# Redesigning an antibody against a Dehalobacter protein

The binder covered a small patch of helix, loop and strand where acidic side chains lay beside exposed leucines. That surface belonged to a putative Se/S carrier protein-like domain-containing protein from Dehalobacter, and the binder was an antibody Fv. All structures and binding outcomes here were computational predictions, and none was measured.

Target sequence: MTSSENVALVFSSVHQTLEAEDLLNSGSWPFVLIPVPPSINQGCGLAIQIACSDQQGVEAYLEQYDILPLKAVRMD

Starting antibody: VH: QVQLQESGGDLVKPGGSLRLSCAASGFPIGDKDMNWVRQAPGKGLEWLSSIQPGSGGTNYADSVKGRFTISRDNAKNSLYLQMNSLRAEDTAVYYCARELQRDNNYGTLIYWGQGTLVTVSS VL: QSALTQPPSASGSPGQSVTISCTGTSSDIGGYDYVSWYQQHPGKAPKLMIYEVSYRLSGVPDRFSGSKSGNTASLTVSGLQAEDEADYFCSSYAGDGRIVFGGGTKLTVL

The two are predicted to dock like this:
């Protein structure tokens, strides 16, 4: 069930994606760096996969540092 | 948690002066564009002033230029608005607001304080 | 400073859609893609909903959407709910570190 319980956060640039990665590491949030899903034609080609249960917490954490995803895509 | 808390609102006579404070927590205030916005009772929002991160460049709305001065104290993590030559039309709730700080974004006020009321009346 | 022009009021029944316009000039809405929308309930501070014309802040329902064409930005609230009854303000970057706001629209849910 891991794929149906994951969400990909897509960012506007590689720089923002790598900043998000550094922040999530600093906050000890679990994540996986993945290629942007093929159905997504936005962003920089990289995305951050997290558990759906973590989405609100991760988004609120990143928001404090002005890191906002373009979109959050459920991984099915 | 990012939080902003204004204080210093009071009743003052026309021609008087007042200094508003905004205590910031959850971020270093010198790292973000900070803004003052006011709202007259029953009216809309009016942007008043901003101060840039780092060098501290300032901008003012024409309605307050020359009368109001924005400043900050990074050691106290606080923003200030010095208001001089107050007029009845300056009566409003005054908000401090933190701008979203990133490349290719301008003028997005992502965090707001609760506001402090300034009343200018004879 | 020119304020952005919004209708003073708008209304709809639960489940309907309402669009609020925000008209500026080529020096603000027409010249930049830095339009924001704020929701304000009585006695509360404004809350950011939409930024950069069309992006929702995390936690904002997807029934809120933003767009612009020329000098006019629009906020559409679909599937109206009672809690959507509030004042809505647009803003735009206006160059030189300046921000301009609309006069606000009172949205009533009938």
């Amino acid at each position: 069930m891991t794929s149906s319980e994951n969400v990909a956060l897509v960012f506007s640039s590689v720089h923002q994606t790598l900043e998000a990665e550094d922040l999530l590491n600093s906050g000890s949030w679990p994540f996986v760096l993945i290629p942007v899903p093929p159905s997504i034609n936005q962003g920089c080609g990289l995305a951050i996969q997290i558990a759906c249960s973590d989405q609100q917490g991760v988004e609120a954490y990143l928001e404090q540092y002005d890191i906002l995803p373009l979109k959050a895509v459920r991984m099915d | 948690q990012v939080q902003l808390q204004e204080s210093g609102g009071d009743l003052v006579k026309p021609g008087g002066s007042l200094r508003l404070s905004c205590a910031a927590s959850g971020f270093p205030i010198g790292d973000k564009d900070m803004n003052w916005v006011r709202q007259a009772p029953g009216k809309g929002l009016e942007w008043l002033s901003s101060i840039q991160p780092g060098s501290g460049g300032t901008n003012y709305a024409d309605s307050v230029k020359g009368r109001f001065t924005i400043s900050r104290d990074n050691a106290k993590n606080s923003l200030y608005l010095q208001m001089n030559s107050l007029r009845a039309e300056d009566t409003a709730v005054y908000y401090c607001a933190r701008e979203l700080q990133r490349d290719n974004n301008y003028g997005t006020l992502i965090y707001w304080g609760q506001g402090t009321l300034v009343t200018v009346s004879s | 400073q020119s304020a952005l022009t919004q209708p003073p009021s708008a209304s709809g029944s639960p489940g309907q859609s309402v669009t609020i316009s925000c008209t500026g000039t080529s020096s603000d809405i027409g010249g930049y893609d830095y339009v924001s929308w704020y929701q304000q309930h009585p006695g509360k501070a404004p809350k950011l909903m939409i930024y950069e014309v069309s992006y929702r802040l995390s936690g904002v329902p997807d029934r809120f959407s933003g767009s612009k064409s020329g000098n006019t930005a629009s906020l559409t609230v679909s599937g109206l709910q009672a809690e959507d009854e509030a004042d809505y303000f647009c803003s735009s970057y206006a160059g030189d570190g300046r921000i301009v706001f609309g006069g606000g629209t009172k949205l009533t849910v009938l």

H: and L: mark the antibody's heavy and light chains, each numbered sequentially, and unprefixed residues belong to the target. Initially, heavy-chain residues faced Glu63, Gln64, Asp66 and Leu68, while the light chain lay across Glu59, Glu63, Leu68 and Leu70. Each candidate was built from, and compared with, the best design so far, the incumbent.

## H:Ile110Leu + L:Leu57Arg

This candidate ranked far higher than the start and became the incumbent. In CDR-L2, L:Leu57 had rested against Glu63 and Leu68; arginine formed a salt bridge with Glu63 instead. Position H:110, in CDR-H3, still packed against Glu63. Pairing that acid with a positive charge probably helped, though the two changes came together.

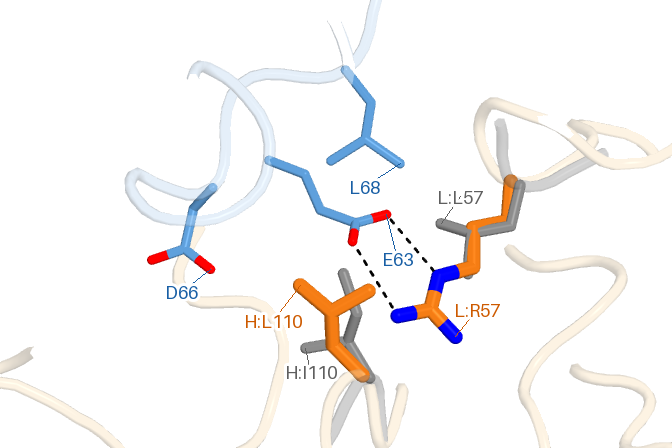
L:Leu57Arg and H:Ile110Leu near Glu63, Asp66 and Leu68, with old side chains gray, new ones orange and target residues blue. In every panel, a dashed line is a polar contact in that particular model; a bond that most other predictions lack is treated as absent in the text.

## L:Tyr55Lys + L:Ser58Gly

The pair was predicted to be tolerated, without displacing the incumbent. These CDR-L2 positions had leaned on Leu70 and Glu59, respectively, and both replacements only grazed those partners. Neither contact seemed essential.

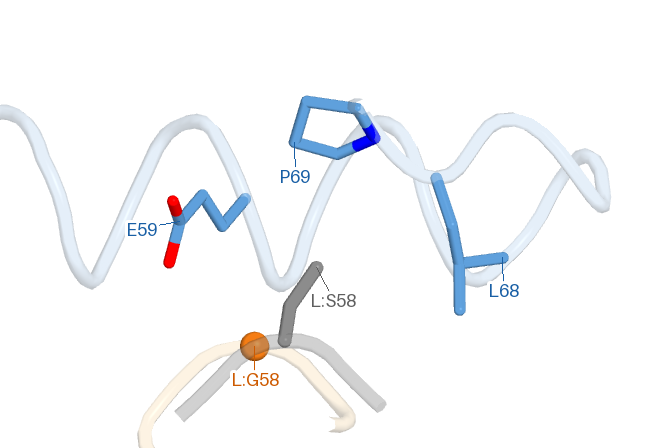
L:Ser58Gly beside Glu59, Leu68 and Pro69.

## H:Arg98Thr + H:Arg102Gln

These CDR-H3 changes scored far below the incumbent. H:Arg98 had made a salt bridge to Asp66 and a hydrogen bond to the Gln64 backbone, and the short, neutral threonine kept neither. H:Gln102 gained a bond to the Asp66 backbone where arginine had made only glancing contacts, so losing H:Arg98 was the likelier cause.

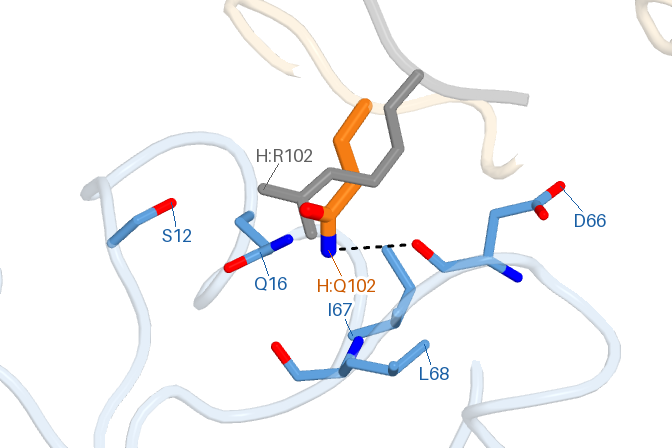
H:Arg102Gln with Gln16, Asp66 and Leu68.

## H:Tyr111His + L:Tyr51Met

The candidate ranked far lower. At the end of CDR-H3, H:Tyr111 had packed and hydrogen-bonded against Glu63 and Gln64, whereas the smaller histidine merely brushed Glu63. H:Val2 also lost Gln64. Framework residue L:Met51 preserved tyrosine's contact with Leu68, pointing suspicion toward the histidine.

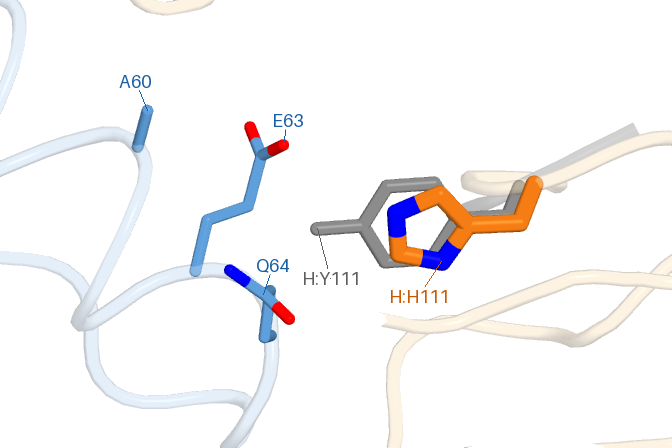
H:Tyr111His near Ala60, Glu63 and Gln64.

## H:Gln101Tyr + L:Ser58Lys

This combination was predicted to be severely damaging. H:Gln101, in CDR-H3, had bonded to Asp66 through its backbone, and L:Ser58 had touched Glu59. The new complex could not be modelled reliably, leaving no contacts to explain the drop.

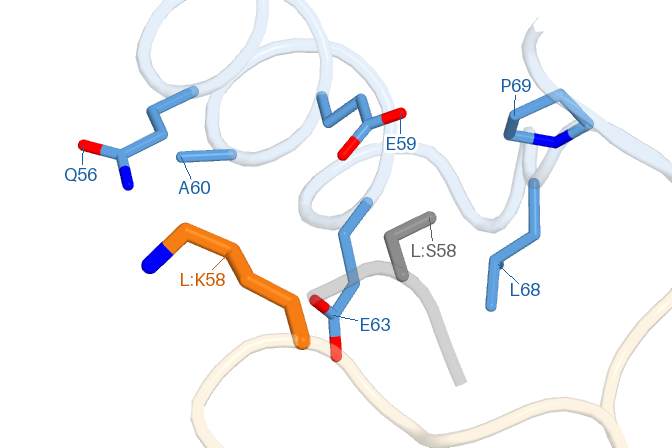
L:Ser58Lys near Glu59, Ala60 and Glu63.

## H:Arg102His + L:Tyr55Asp

The ranking held roughly level, and the incumbent stayed. Histidine traded arginine's faint contacts for a hydrogen bond to Gln16, while aspartate let go of Leu70. The effects may have cancelled, or both may have been small.

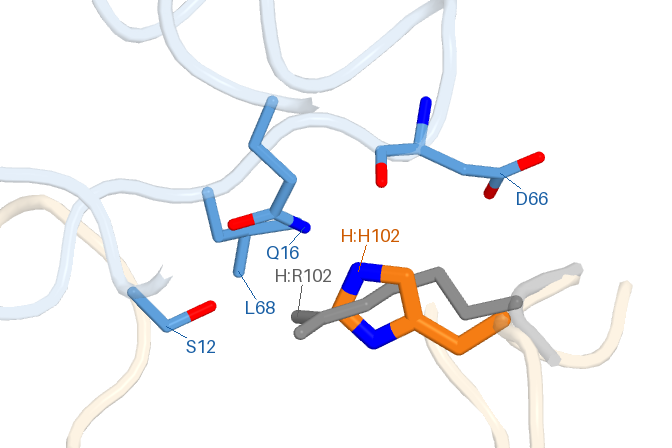
H:Arg102His with Gln16, Asp66 and Leu68.

## H:Tyr106Glu + H:Tyr111Phe

This CDR-H3 pair scored above the incumbent and replaced it. Phenylalanine kept the packing against Glu63 and Gln64 while giving up tyrosine's hydrogen bonds, suggesting that a six-membered ring mattered more than the hydroxyl. Position H:106 made no lasting contact before or after, and the contacts did not explain the gain.

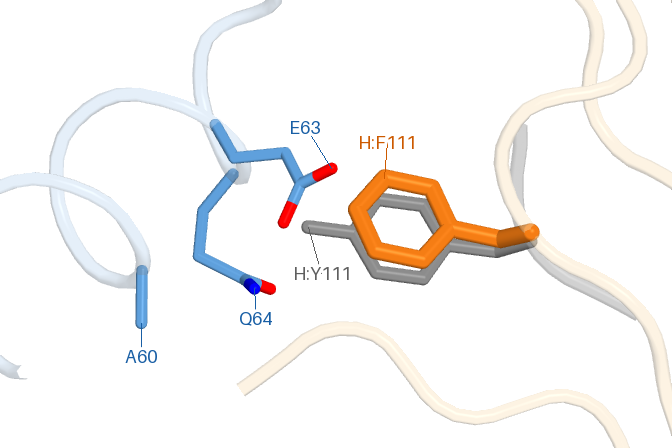
H:Tyr111Phe beside Ala60, Glu63 and Gln64.

## H:Lys32Asp + L:Tyr51Phe

Together these ranked far lower, with no dependable model of the complex. H:Lys32, in CDR-H1, had formed a salt bridge with Asp66, so aspartate would plausibly turn attraction into repulsion. Removing the hydroxyl from L:Tyr51, beside Leu68, looked milder but was not tested alone.

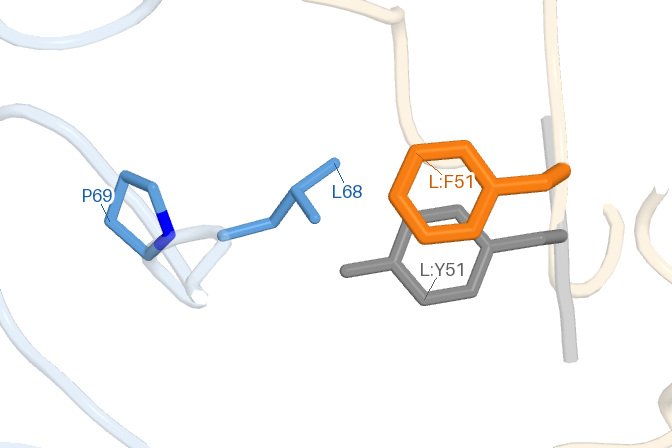
L:Tyr51Phe near Leu68 and Pro69.

## H:Gly57Asp + L:Tyr55Ile

Predicted to be advantageous, this candidate became the incumbent. Isoleucine took over tyrosine's packing on Leu70, a reasonable match between aliphatic side chains. Position H:57, in CDR-H2, had no persistent target contact as either residue. With the partners unchanged, the source of the improvement remained unclear.

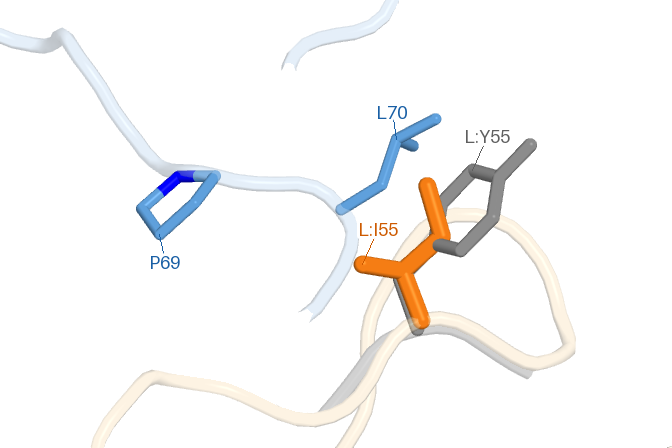
L:Tyr55Ile beside Pro69 and Leu70.

## H:Glu99Phe + L:Arg57Asn

The result scored far below the incumbent, and its placement on the target was uncertain. Neutral asparagine could not reproduce L:Arg57's salt bridge to Glu63. H:Glu99 had only skimmed Asp66, but a bulky phenylalanine might also have disturbed CDR-H3.

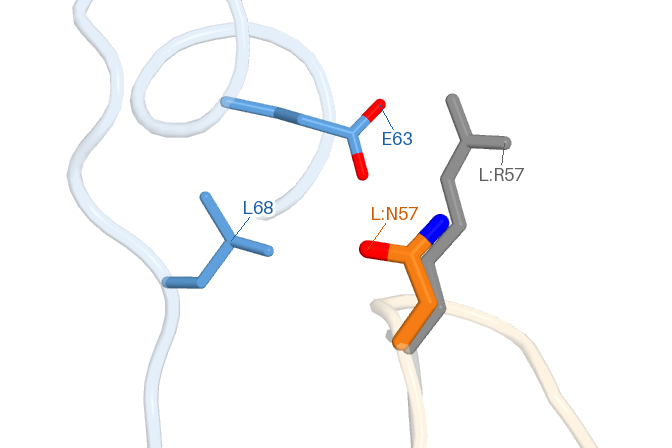
L:Arg57Asn overlaid on the earlier design's pose, with Glu63 and Leu68.

## H:Lys32Arg + L:Ser58Gly

These changes ranked about even with the incumbent and were not kept. Arginine preserved lysine's salt bridge to Asp66 and added packing there, while glycine again loosened the contact with Glu59. Either positive side chain appeared to serve at H:32.

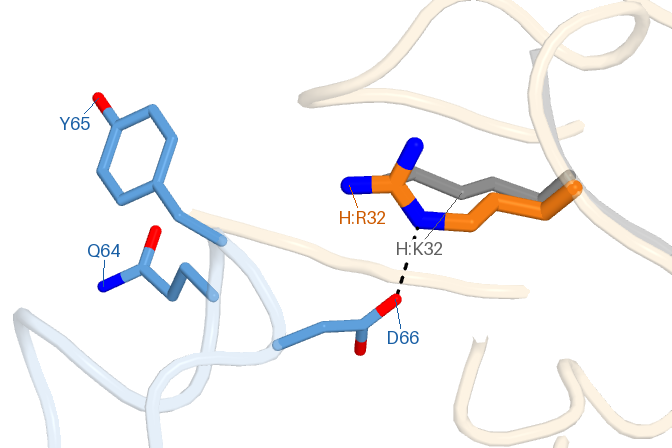
H:Lys32Arg near Gln64, Tyr65 and Asp66.

## H:Leu110Glu + L:Ser58Arg

The prediction was heavily damaging, with no trustworthy binding arrangement. In the incumbent, H:Leu110 packed against both Glu63 and Leu68. Glutamate would put a negative charge beside an acid and a hydrophobic side chain, a likely mismatch. Arginine, replacing the small serine next to Glu59, may also have contributed.

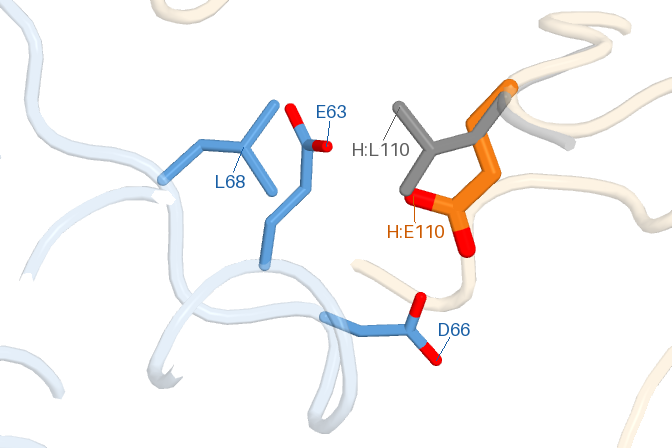
H:Leu110Glu overlaid on the earlier design's pose, with Glu63, Asp66 and Leu68.

## H:Leu110Asp + L:Tyr51Leu

This candidate ranked far lower and could not be placed reliably. Aspartate presumably shared glutamate's charge problem at H:110, while leucine removed the aromatic ring at L:51. Both original residues had touched Leu68, so its packing may have suffered twice.

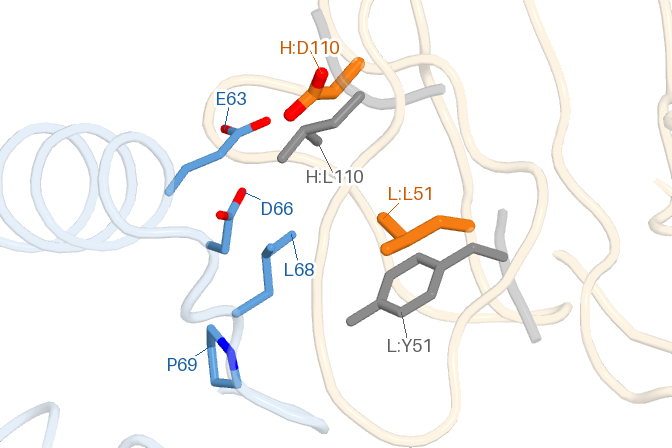
H:Leu110Asp and L:Tyr51Leu around Glu63, Asp66, Leu68 and Pro69.

## H:Arg102Val + H:Leu110Gly

The pair scored far below the incumbent, without a credible modelled complex. By this stage H:Arg102 packed on Gln16 and hydrogen-bonded to the Leu68 backbone, a bond valine's side chain could not make. Glycine left nothing to fill the space between Glu63 and Leu68. Either loss could have mattered.

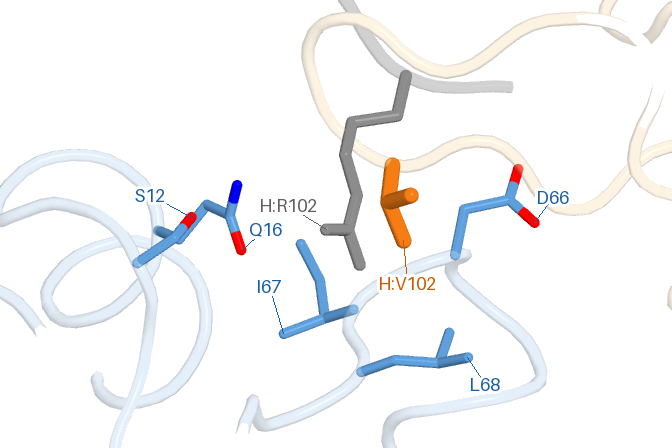
H:Arg102Val overlaid on the earlier design's pose, with Gln16, Asp66 and Leu68.

## H:Leu110Phe + L:Arg57Thr

These changes were predicted to be highly damaging, and the complex was left unresolved. Threonine removed the charge that had paired with Glu63. Phenylalanine kept H:110 hydrophobic but may have been too bulky for leucine's place; the pairing prevented a separate verdict.

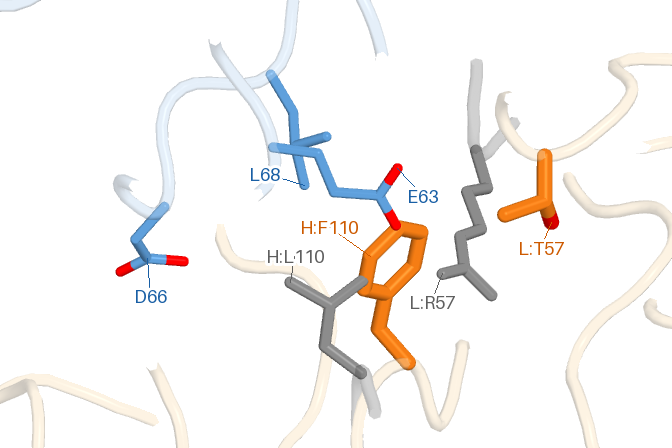
H:Leu110Phe and L:Arg57Thr near Glu63, Asp66 and Leu68.

## H:Phe111Tyr + L:Arg57Leu

Restoring these two starting residues ranked far lower. Tyrosine regained its hydrogen bond to Glu63, but leucine lost the salt bridge and scarcely reached Glu63 or Leu68. Packing on Leu68 also shifted from H:Leu110 to H:Leu100. The hydrogen bond was apparently a poor substitute for the charge pair.

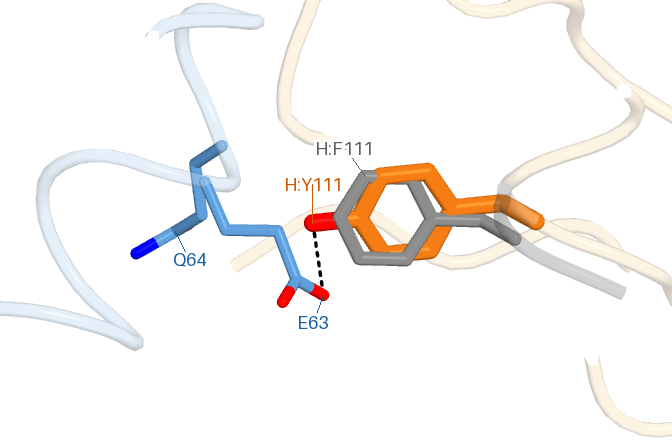
H:Phe111Tyr beside Glu63 and Gln64.

## H:Phe111Tyr + L:Ser58Lys

This candidate scored below the incumbent. Tyrosine bonded to Glu63 and the Gln64 backbone but lost phenylalanine's packing on Gln64. Lysine reached beyond Glu59 to Ala60 and formed a salt bridge with Glu63, so extra polar contacts did not ensure a higher rank.

The drop was smaller than when the same tyrosine accompanied L:Arg57Leu, supporting a role for L:Arg57. Because the complex could be modelled with L:Lys58 here, H:Gln101Tyr also became the likelier cause of that earlier pair's decline.

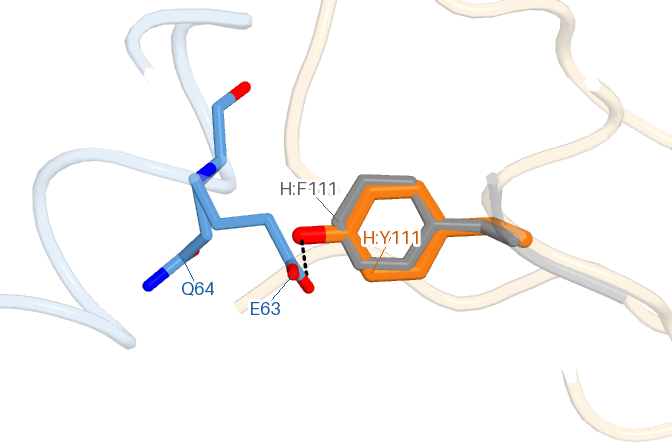
H:Phe111Tyr with Glu63 and Gln64.

## The resulting design

The best design was the ninth candidate, carrying H:Gly57Asp + H:Tyr106Glu + H:Ile110Leu + H:Tyr111Phe + L:Tyr55Ile + L:Leu57Arg. It ranked far above the start, with a confidently predicted interface.

Final antibody: VH: QVQLQESGGDLVKPGGSLRLSCAASGFPIGDKDMNWVRQAPGKGLEWLSSIQPGSGDTNYADSVKGRFTISRDNAKNSLYLQMNSLRAEDTAVYYCARELQRDNNEGTLLFWGQGTLVTVSS VL: QSALTQPPSASGSPGQSVTISCTGTSSDIGGYDYVSWYQQHPGKAPKLMIYEVSIRRSGVPDRFSGSKSGNTASLTVSGLQAEDEADYFCSSYAGDGRIVFGGGTKLTVL

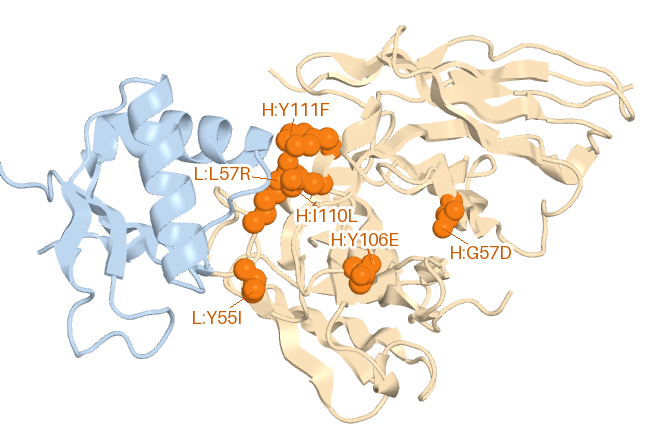
The final complex, with the target pale blue, the binder pale orange and side chains differing from the start as orange spheres.

## What this target wants

The predictions favored positive charges facing the two central acids: arginine at L:57 for Glu63, and arginine at H:98 with lysine or arginine at H:32 for Asp66. Around them, they favored leucine at H:110 against Glu63 and Leu68, phenylalanine at H:111 against Glu63 and Gln64, and the original tyrosine at L:51 against Leu68. Isoleucine at L:55 suited Leu70, although that position, like L:58 and H:102, accepted some variation.

The predictions argued against removing those positive charges, putting acids at H:32 or H:110, shrinking H:110 or H:111, and adding a bulky ring at H:99 or H:101. Every change was tested with a partner, so these preferences remain inferences about individual positions.